# Mutating a minibinder against a DUF402 protein

A lysine on one strand of the target is the landmark of this site: it hydrogen-bonds to the binder's backbone while sitting close to one of the binder's own positive charges. The site also includes an aromatic cluster, several aspartates and a loop of mixed charged and hydrophobic residues. The target is a DUF402 domain-containing protein from Chloroflexota, and the binder is a helical miniprotein of 64 residues.

Target sequence: MKVVTVRLLKPTKNHTVTYQAEVVQMTPDYALVRARWDRPRLDLGYVTFETGDVFFEHFYANRWYNVFELRNATGALKGWYCNVTRPAIISAEAITSEDLDLDLFVSARRDRLLRLDVEEFEERELAQREPHIYAAAHAALDELECLARAGAPPFDRT

Starting binder: VYDDYDKYFNNDEFSPEVREEFFKGLKKVKKELKKAGASEGDAKKGIEKFIHKFARWYVKAYYM

Predicted starting complex, target first:
Amino acid sequence: MKVVTVRLLKPTKNHTVTYQAEVVQMTPDYALVRARWDRPRLDLGYVTFETGDVFFEHFYANRWYNVFELRNATGALKGWYCNVTRPAIISAEAITSEDLDLDLFVSARRDRLLRLDVEEFEERELAQREPHIYAAAHAALDELECLARAGAPPFDRT
Amino acid sequence: VYDDYDKYFNNDEFSPEVREEFFKGLKKVKKELKKAGASEGDAKKGIEKFIHKFARWYVKAYYM
């Protein structure tokens, strides 16, 4: 079993989330890892995390997002939690992803798409300060919604 | 309201600082609902909305 360190950088929160995940697939441009929710139940309203849930986490070195495929302990799909990020830095030892505070939840049937943290993203004033990051972040969200509605990878796994 | 807390998530995950922020926010929401004259049903909805919002913030800060 091969493991990798995942680092989720959160500059606006002065925090980095660090954990170990099992490598399912890894290339220079793409990583799929598996992590377990081993914490107590947590109800987010649009989805509930249960102890033993398994998250398949898709990281891209050339896309401005990642996609966390959420499944219960028996493999049943709960939905997809997508983070708008800078492109991941992928190596054999670590995957680093910088969060841009913009998220999308896609329901298991792909019939509800929920944009999350839009107010937090707009408070960063990226449109004026870093227009290329702002444009990339919105393009990422548009791409995610398009892929989800089409049932295209990574939203083709049921 | 604390009964609903167990319904939606277990708070033994929270650090003392996070728990303090949760209950501080909960008190604030209860005060606002009382000031607005919210019905019992509307107050339950408002508290549930806060609990979900807090959980979303928490998971994004520490796990996502």
């Amino acid at each position: 079993m091969k493991v990798v360190t995942v680092r989720l950088l959160k500059p606006t929160k002065n925090h980095t989330v660090t954990y170990q995940a099992e490598v399912v697939q890894m290339t220079p441009d793409y990583a799929l890892v598996r992590a377990r929710w081993d914490r107590p139940r947590l109800d987010l309203g649009y989805v509930t995390f249960e102890t033993g849930d398994v998250f398949f986490e898709h990281f891209y070195a050339n896309r401005w997002y990642n996609v966390f495929e959420l499944r219960n302990a028996t493999g049943a799909l709960k939905g997809w939690y997508c983070n708008v990020t800078r492109p991941a830095i992928i190596s054999a030892e670590a995957i680093t992803s910088e969060d841009l505070d913009l998220d999308l939840f896609v329901s298991a049937r792909r019939d509800r798409l929920l944009r999350l943290d839009v107010e937090e993203f707009e408070e960063r004033e990226l449109a004026q300060r870093e227009p290329h990051i702002y444009a990339a972040a919105h393009a990422a969200l548009d791409e995610l919604e398009c892929l989800a509605r089409a049932g295209a990878p990574p939203f083709d796994r049921t | 309201v604390y009964d609903d807390y167990d319904k939606y998530f277990n708070n033994d995950e929270f650090s003392p600082e996070v728990r303090e922020e949760f209950f501080k926010g909960l008190k604030k929401v209860k005060k606002e609902l009382k000031k607005a004259g919210a019905s019992e049903g509307d107050a339950k909805k408002g508290i549930e909305k806060f609990i979900h919002k807090f959980a979303r913030w928490y998971v994004k800060a520490y796990y996502m």

Every structure here is predicted, and every binding outcome is inferred from those predictions rather than measured. Each candidate is made from the best design so far and compared with it.

## Candidate 1: p.Val59Ile and p.Lys60Arg

Problem: In the binder's third helix, Val59 rests against target Trp37, Leu42, Leu44 and Phe49. Binder Lys60 forms salt bridges with target Asp99 and Asp103 and a hydrogen bond to Asn83. What happens with isoleucine and arginine?

Solution: Predicted affinity decreases, so the starting design stays. Ile59 trades target Trp37 and Leu42 for Tyr81, and Arg60 pairs with target Asp117 and Glu120 instead. The first helix also loses bonds to target Arg41 and Asp43. The larger side chains may shift the binder, though neither is tested alone.

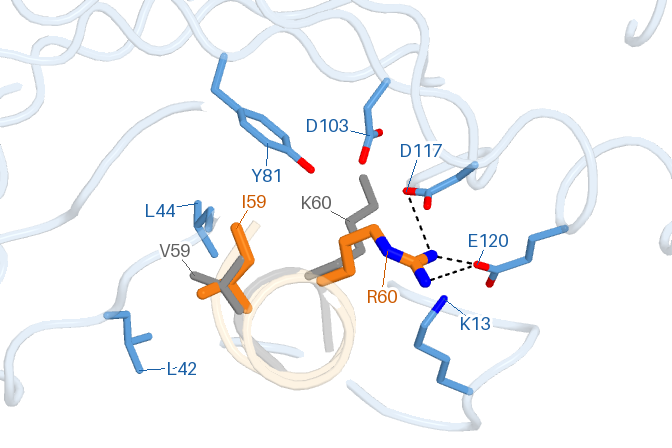
Binder mutations p.Val59Ile and p.Lys60Arg, with old side chains in gray, new ones in orange and target residues, including Tyr81, Asp103 and Asp117, in blue. Each close-up shows one of several predicted models, with close polar atoms joined by dashes; only those that persist from model to model count as bonds in the text.

## Candidate 2: p.Asp12Gly, p.Glu13Met and p.Ala55Gln

Problem: In a binder loop, Asp12 has no stable partner, while Glu13 touches target Pro40 and forms a salt bridge with Arg39. Ala55, in the third helix, meets target Leu42. How do glycine, methionine and glutamine fare?

Solution: This candidate is predicted to bind far worse and is dropped. It has no reliable placement on the target, so contacts cannot explain the result. Glycine might loosen the loop, or polar glutamine might suit a leucine neighbor poorly.

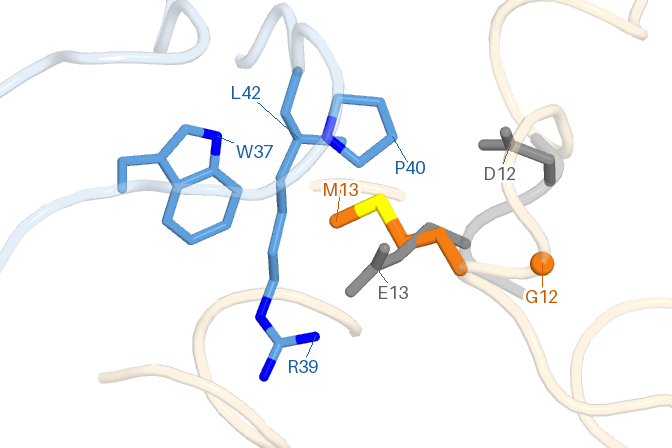
Binder mutations p.Asp12Gly and p.Glu13Met, with target Trp37, Arg39, Pro40 and Leu42.

## Candidate 3: p.Glu13Thr

Problem: Binder Glu13 pairs its negative charge with target Arg39. What does a short, neutral threonine do there?

Solution: Predicted affinity is about unchanged, and the mutation is not kept. Thr13 hydrogen-bonds through its backbone to target Arg39 and through its side chain to the backbone of Arg41. These bonds may compensate, or the salt bridge may contribute little.

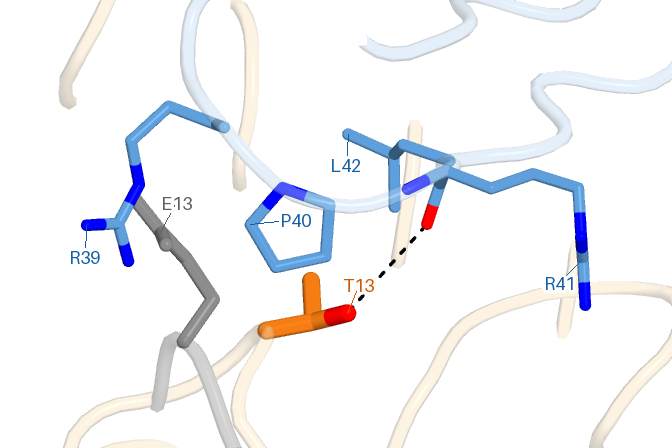
Binder mutation p.Glu13Thr beside target Arg39, Pro40, Arg41 and Leu42.

## Candidate 4: p.Ala55Leu

Problem: Binder Ala55 offers only a methyl group to target Leu42. What follows from enlarging it to leucine?

Solution: The candidate is predicted to bind better and becomes the best design so far. Leu55 only grazes target Leu42, Asp43 and Leu44, and a few contacts disappear elsewhere, including that of binder Phe9 with target Leu42. A hydrophobic side chain may suit the nearby leucines, but the contacts do not clearly explain the gain.

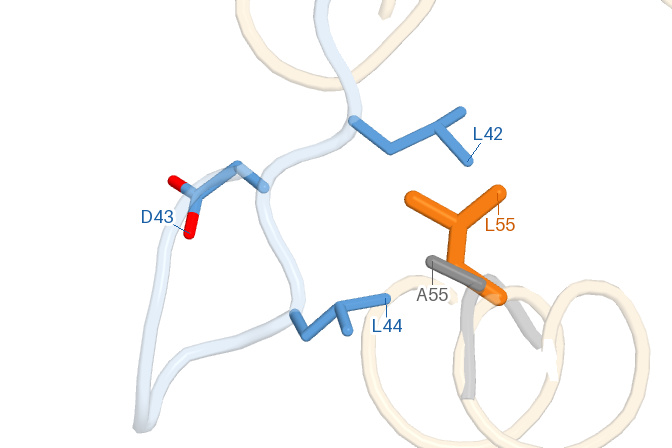
Binder mutation p.Ala55Leu beside target Leu42, Asp43 and Leu44.

## Candidate 5: p.Lys7Gln and p.Arg56Phe

Problem: The backbone of binder Lys7, in the first helix, hydrogen-bonds to target Arg41. Binder Arg56, in the third, lies against target Leu44 and Tyr46 and bonds to the Leu44 backbone. What is the effect of glutamine and phenylalanine?

Solution: Predicted affinity decreases sharply, and both are discarded. The modelled complex is too uncertain to read. Phenylalanine cannot make a side-chain hydrogen bond as arginine does, which may matter, but the mutation at position 7 could also contribute.

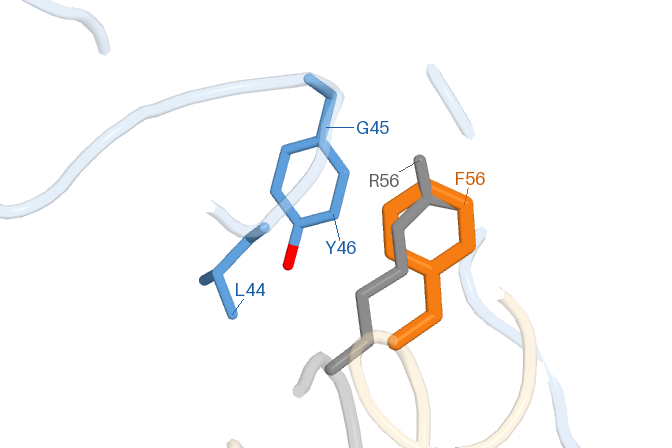
Binder mutation p.Arg56Phe with target Leu44, Gly45 and Tyr46.

## Candidate 6: p.Arg56Leu, p.Val59Arg and p.Met64Ile

Problem: Binder Arg56 bonds to the backbone of target Leu44, and binder Val59 sits against target Leu42, Leu44 and Phe49. The binder's last residue, Met64, nestles among target Phe49, Phe68 and Tyr81. What do leucine, arginine and isoleucine bring?

Solution: The trio is predicted to bind much worse and is set aside. No dependable binding arrangement emerges. Placing a charged arginine against the hydrophobic partners of position 59 is a plausible cause, although the mutations cannot be separated.

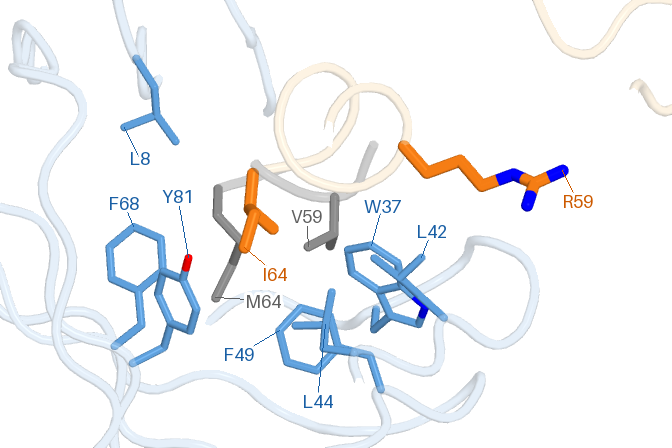
Binder mutations p.Val59Arg and p.Met64Ile, with target residues including Leu44, Phe49, Phe68 and Tyr81.

## Candidate 7: p.Tyr8Phe

Problem: Binder Tyr8, in the first helix, leans on target Asp43, and their backbones share a hydrogen bond. What happens when its hydroxyl group is removed?

Solution: Predicted affinity decreases, so tyrosine stays. Phe8 touches target Leu42 in place of Asp43, the backbone bond is gone, and binder Asn10 leaves target Pro40. The hydroxyl may help position this segment indirectly, since the lost bond does not involve it.

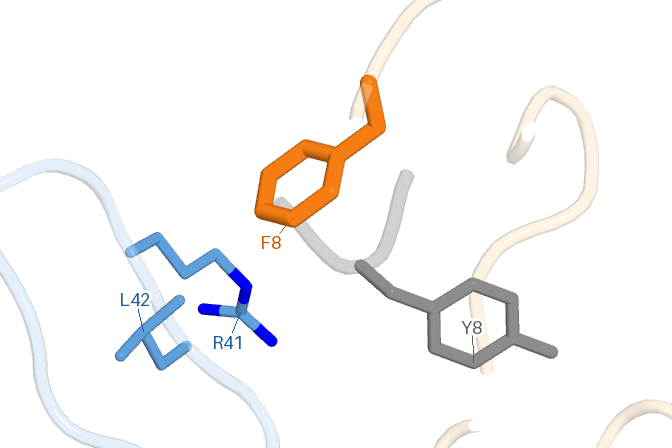
Binder mutation p.Tyr8Phe near target Arg41 and Leu42, with the old binder laid onto the new pose.

## Candidate 8: p.Tyr62Phe

Problem: Near the end of the third helix, binder Tyr62 rests on target His15. How does removing this hydroxyl affect the design?

Solution: The candidate is predicted to bind about as well, and is not adopted. Phe62 brushes target His15 and Val17 only lightly, suggesting that this hydroxyl contributes little.

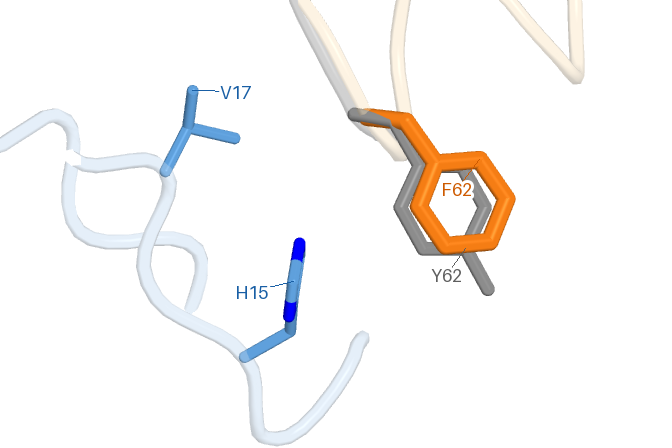
Binder mutation p.Tyr62Phe with target His15 and Val17.

## Candidate 9: p.Tyr58His and p.Met64Trp

Problem: Binder Tyr58, in the third helix, touches target Leu42, while binder Met64 occupies the target's aromatic cluster. What comes of histidine and tryptophan?

Solution: A large decrease in predicted affinity rules the pair out. Trp64 keeps methionine's partners and adds target Phe55 and Leu70, but His58 makes no lasting contact, and binder Tyr62 leaves target His15. The bulky ring may displace the helix end, or losing Tyr58 may be costly. Extra contacts at one position do not guarantee a gain.

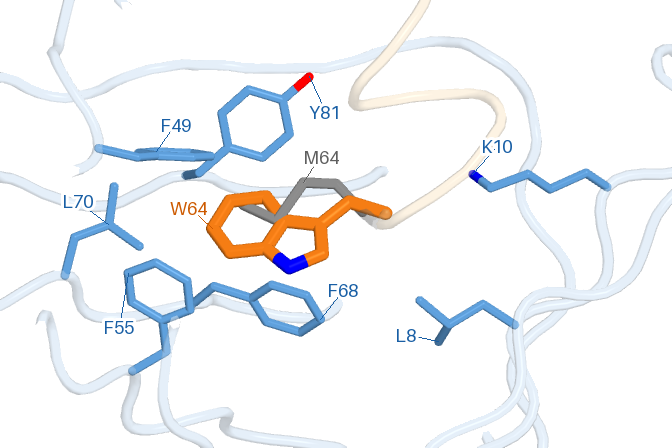
Binder mutation p.Met64Trp among target residues including Phe49, Phe55, Phe68, Leu70 and Tyr81.

## Candidate 10: p.Lys7Ala

Problem: Binder Lys7 reaches target Arg41 through its backbone. What happens if its side chain is trimmed to alanine?

Solution: The design is predicted to bind worse, and lysine is retained. Ala7 has no steady partner. Binder Tyr8 gives up target Asp43 and bonds to the backbone of target Arg41 instead. Lysine's side chain may therefore influence how the first helix sits against the target loop.

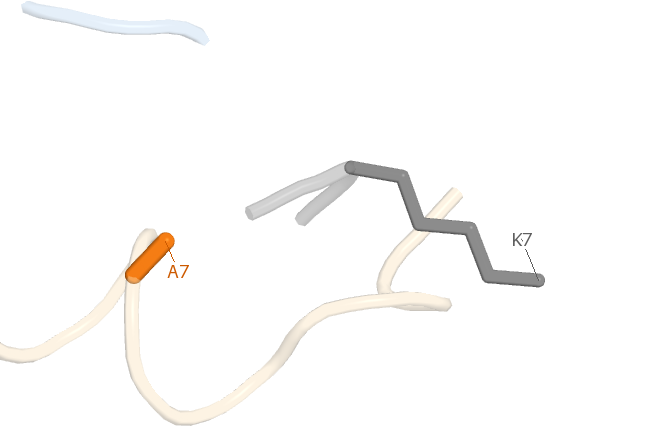
Binder mutation p.Lys7Ala, with the old binder laid onto the new pose and no target residue close enough to draw.

## Candidate 11: p.Lys7Arg, p.Tyr8His and p.Tyr63Leu

Problem: Binder Lys7 and Tyr8 make backbone bonds to target Arg41 and Asp43. Tyr63, in the binder's third helix, lies against target Trp37 and Arg39 and hydrogen-bonds to the latter. How do arginine, histidine and leucine compare?

Solution: Predicted affinity decreases, and none is carried forward. Arg7 and His8 preserve the backbone bonds, and His8 adds a bond to target Asp43. Leu63 keeps both neighbors but cannot hydrogen-bond to target Arg39. That loss is a possible cause, though it is not isolated.

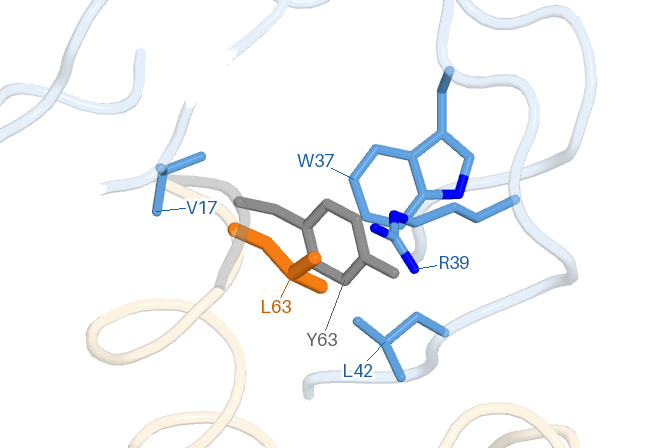
Binder mutation p.Tyr63Leu with target Val17, Trp37, Arg39 and Leu42.

## Candidate 12: p.Lys34Arg, p.Arg56His and p.Ala61Lys

Problem: Binder Lys34, in the second helix, has no regular target contact. In the third, Arg56 meets target Leu44 and Tyr46, and Ala61 meets target Lys13. What results from arginine, histidine and lysine at these positions?

Solution: Predicted affinity increases, and all three join p.Ala55Leu in the best design so far. His56 hydrogen-bonds to target Tyr46 and Asp117 and fits against Tyr81 and Leu116. Lys61 lies along target Lys13 and His15, while Arg34 stays out of the interface. Histidine's compact, polar ring may suit this mixed surface, but the gain belongs to the group.

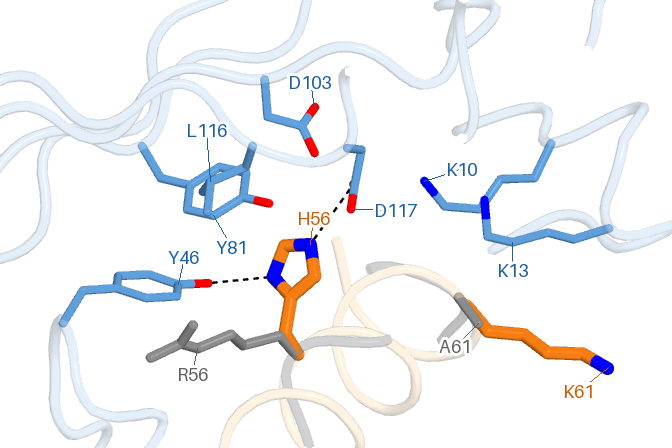
Binder mutations p.Arg56His and p.Ala61Lys, with target residues including Lys13, Tyr46, Tyr81, Leu116 and Asp117.

## Candidate 13: p.His52Lys

Problem: Binder His52, in the third helix, covers target Leu44 and Gly45, next to acidic Asp43. What does a positively charged lysine do here?

Solution: This version is predicted to bind worse, so histidine remains. Lys52 keeps those contacts and forms a salt bridge with target Asp43, but binder Lys7 and Tyr8 lose their backbone bonds to the target loop. The new bridge may compete with Tyr8 for the same aspartate.

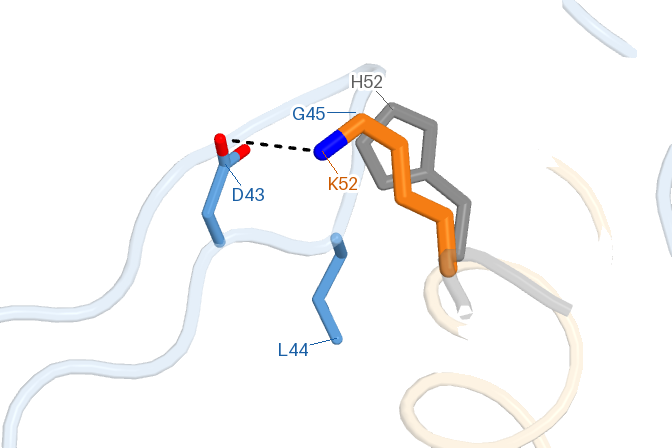
Binder mutation p.His52Lys beside target Asp43, Leu44 and Gly45.

## Candidate 14: p.Asn11Ile and p.Glu13Leu

Problem: In the binder loop, Asn11 has no consistent partner, while Glu13 pairs with target Arg39 and now touches Leu42. What happens when both become hydrophobic?

Solution: The pair is predicted to bind better, and both mutations are kept. Leu13 lies against target Arg39 and Leu42, while Ile11 makes no steady contact. Binder Phe9 regains target Leu42 as binder Tyr58 loses it. Nonpolar packing may serve this spot better than the salt bridge, although Ile11 could contribute by shaping the loop.

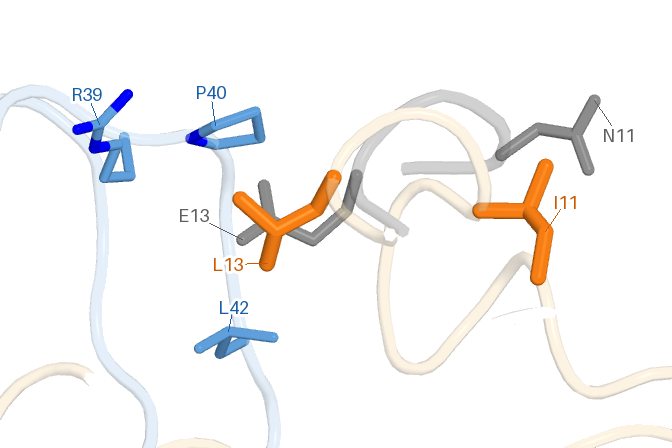
Binder mutations p.Asn11Ile and p.Glu13Leu with target Arg39, Pro40 and Leu42.

## Candidate 15: p.Asp3Glu and p.Lys31Arg

Problem: Neither Asp3, near the binder's N-terminus, nor Lys31, in its second helix, regularly touches the target. What do two charge-preserving mutations do?

Solution: Predicted affinity holds roughly level, and neither is kept. The new residues also lack stable target contacts, which probably explains the result.

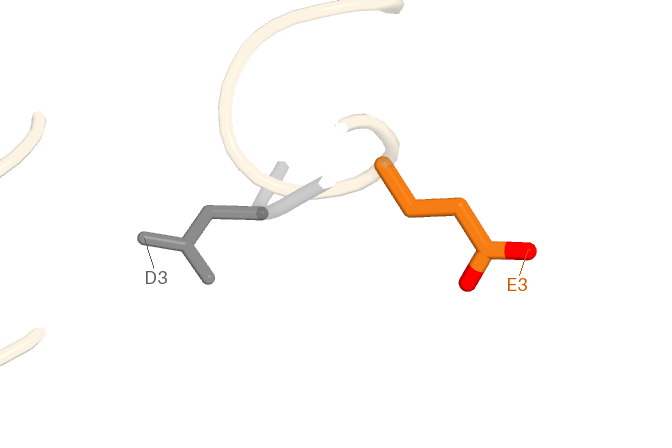
Binder mutation p.Asp3Glu, with no target residue near enough to draw.

## Candidate 16: p.Phe9Tyr

Problem: Phe9, in the binder loop, sits against target Leu42. What is the effect of adding a hydroxyl group?

Solution: With tyrosine the design is predicted to bind worse, so phenylalanine stays. Tyr9 has no lasting contact, binder Tyr8 loses target Asp43, and binder Leu13 moves from target Arg39 to Pro40. The polar tip may fit poorly and rearrange the loop.

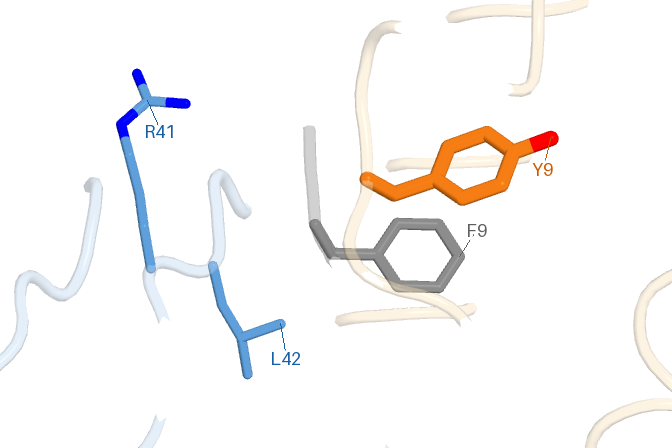
Binder mutation p.Phe9Tyr with target Arg41 and Leu42.

## Candidate 17: p.Val1Ser

Problem: The binder's first residue, Val1, has no settled contact with the target. How does serine compare?

Solution: There is essentially no change in predicted affinity, and valine stays. Ser1 also finds no steady partner, so this position probably matters little to the interface.

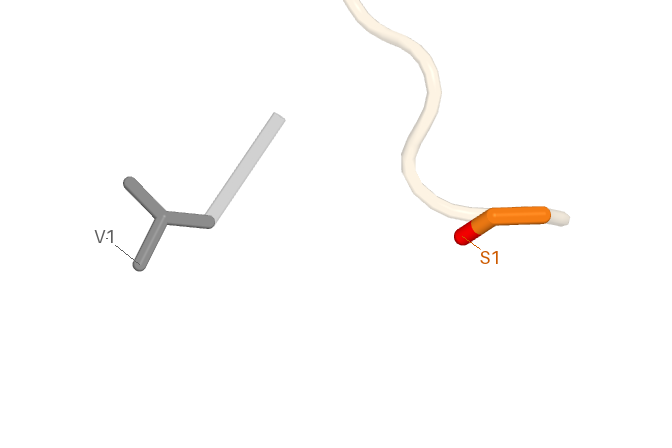
Binder mutation p.Val1Ser, with the old binder laid onto the new pose and no target residue within drawing range.

## The resulting design

The best design overall is candidate 14, which is predicted to bind far better than the start and has a confidently modelled interface. It carries p.Asn11Ile, p.Glu13Leu, p.Lys34Arg, p.Ala55Leu, p.Arg56His and p.Ala61Lys.

Final binder: VYDDYDKYFNIDLFSPEVREEFFKGLKKVKKELRKAGASEGDAKKGIEKFIHKFLHWYVKKYYM

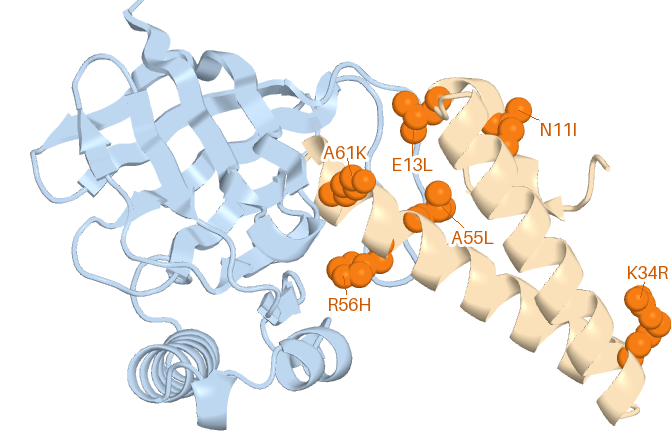
The whole final complex, with the target in pale blue, the binder in pale orange and side chains that differ from the start as orange spheres.

## What this target wants from a binder

The binder's third helix and tail carry most of the modelled interface. The predictions favor modestly sized hydrophobic residues there: Val59 against target Leu44 and Phe49, Met64 in the aromatic cluster, and Leu55, the only gain from a single mutation. Around them they favor polar partners: Lys60 for target Asp99 and Asp103, His56 for target Tyr46 and Asp117, and Tyr63 for target Arg39. Binder Lys61 adds contact with target Lys13 and His15. Apart from Leu55, these preferences rest on grouped mutations.

Along the target loop from Arg39 to Gly45, the predictions favor keeping binder Lys7, Tyr8, Phe9 and His52, with hydrophobic Ile11 and Leu13 taken together. The backbone bond between binder Tyr8 and target Asp43 deserves particular care, since every candidate seen to lose it is predicted to bind worse.

The predictions argue against adding or removing a hydroxyl at binder positions 8 and 9, and against gaining a salt bridge at the cost of backbone bonds. More tentatively, they discourage charge at position 59, a purely hydrophobic residue at 56 and a bulky ring at 64. The mutations tried at positions 1, 3 and 31, outside the interface, make little predicted difference.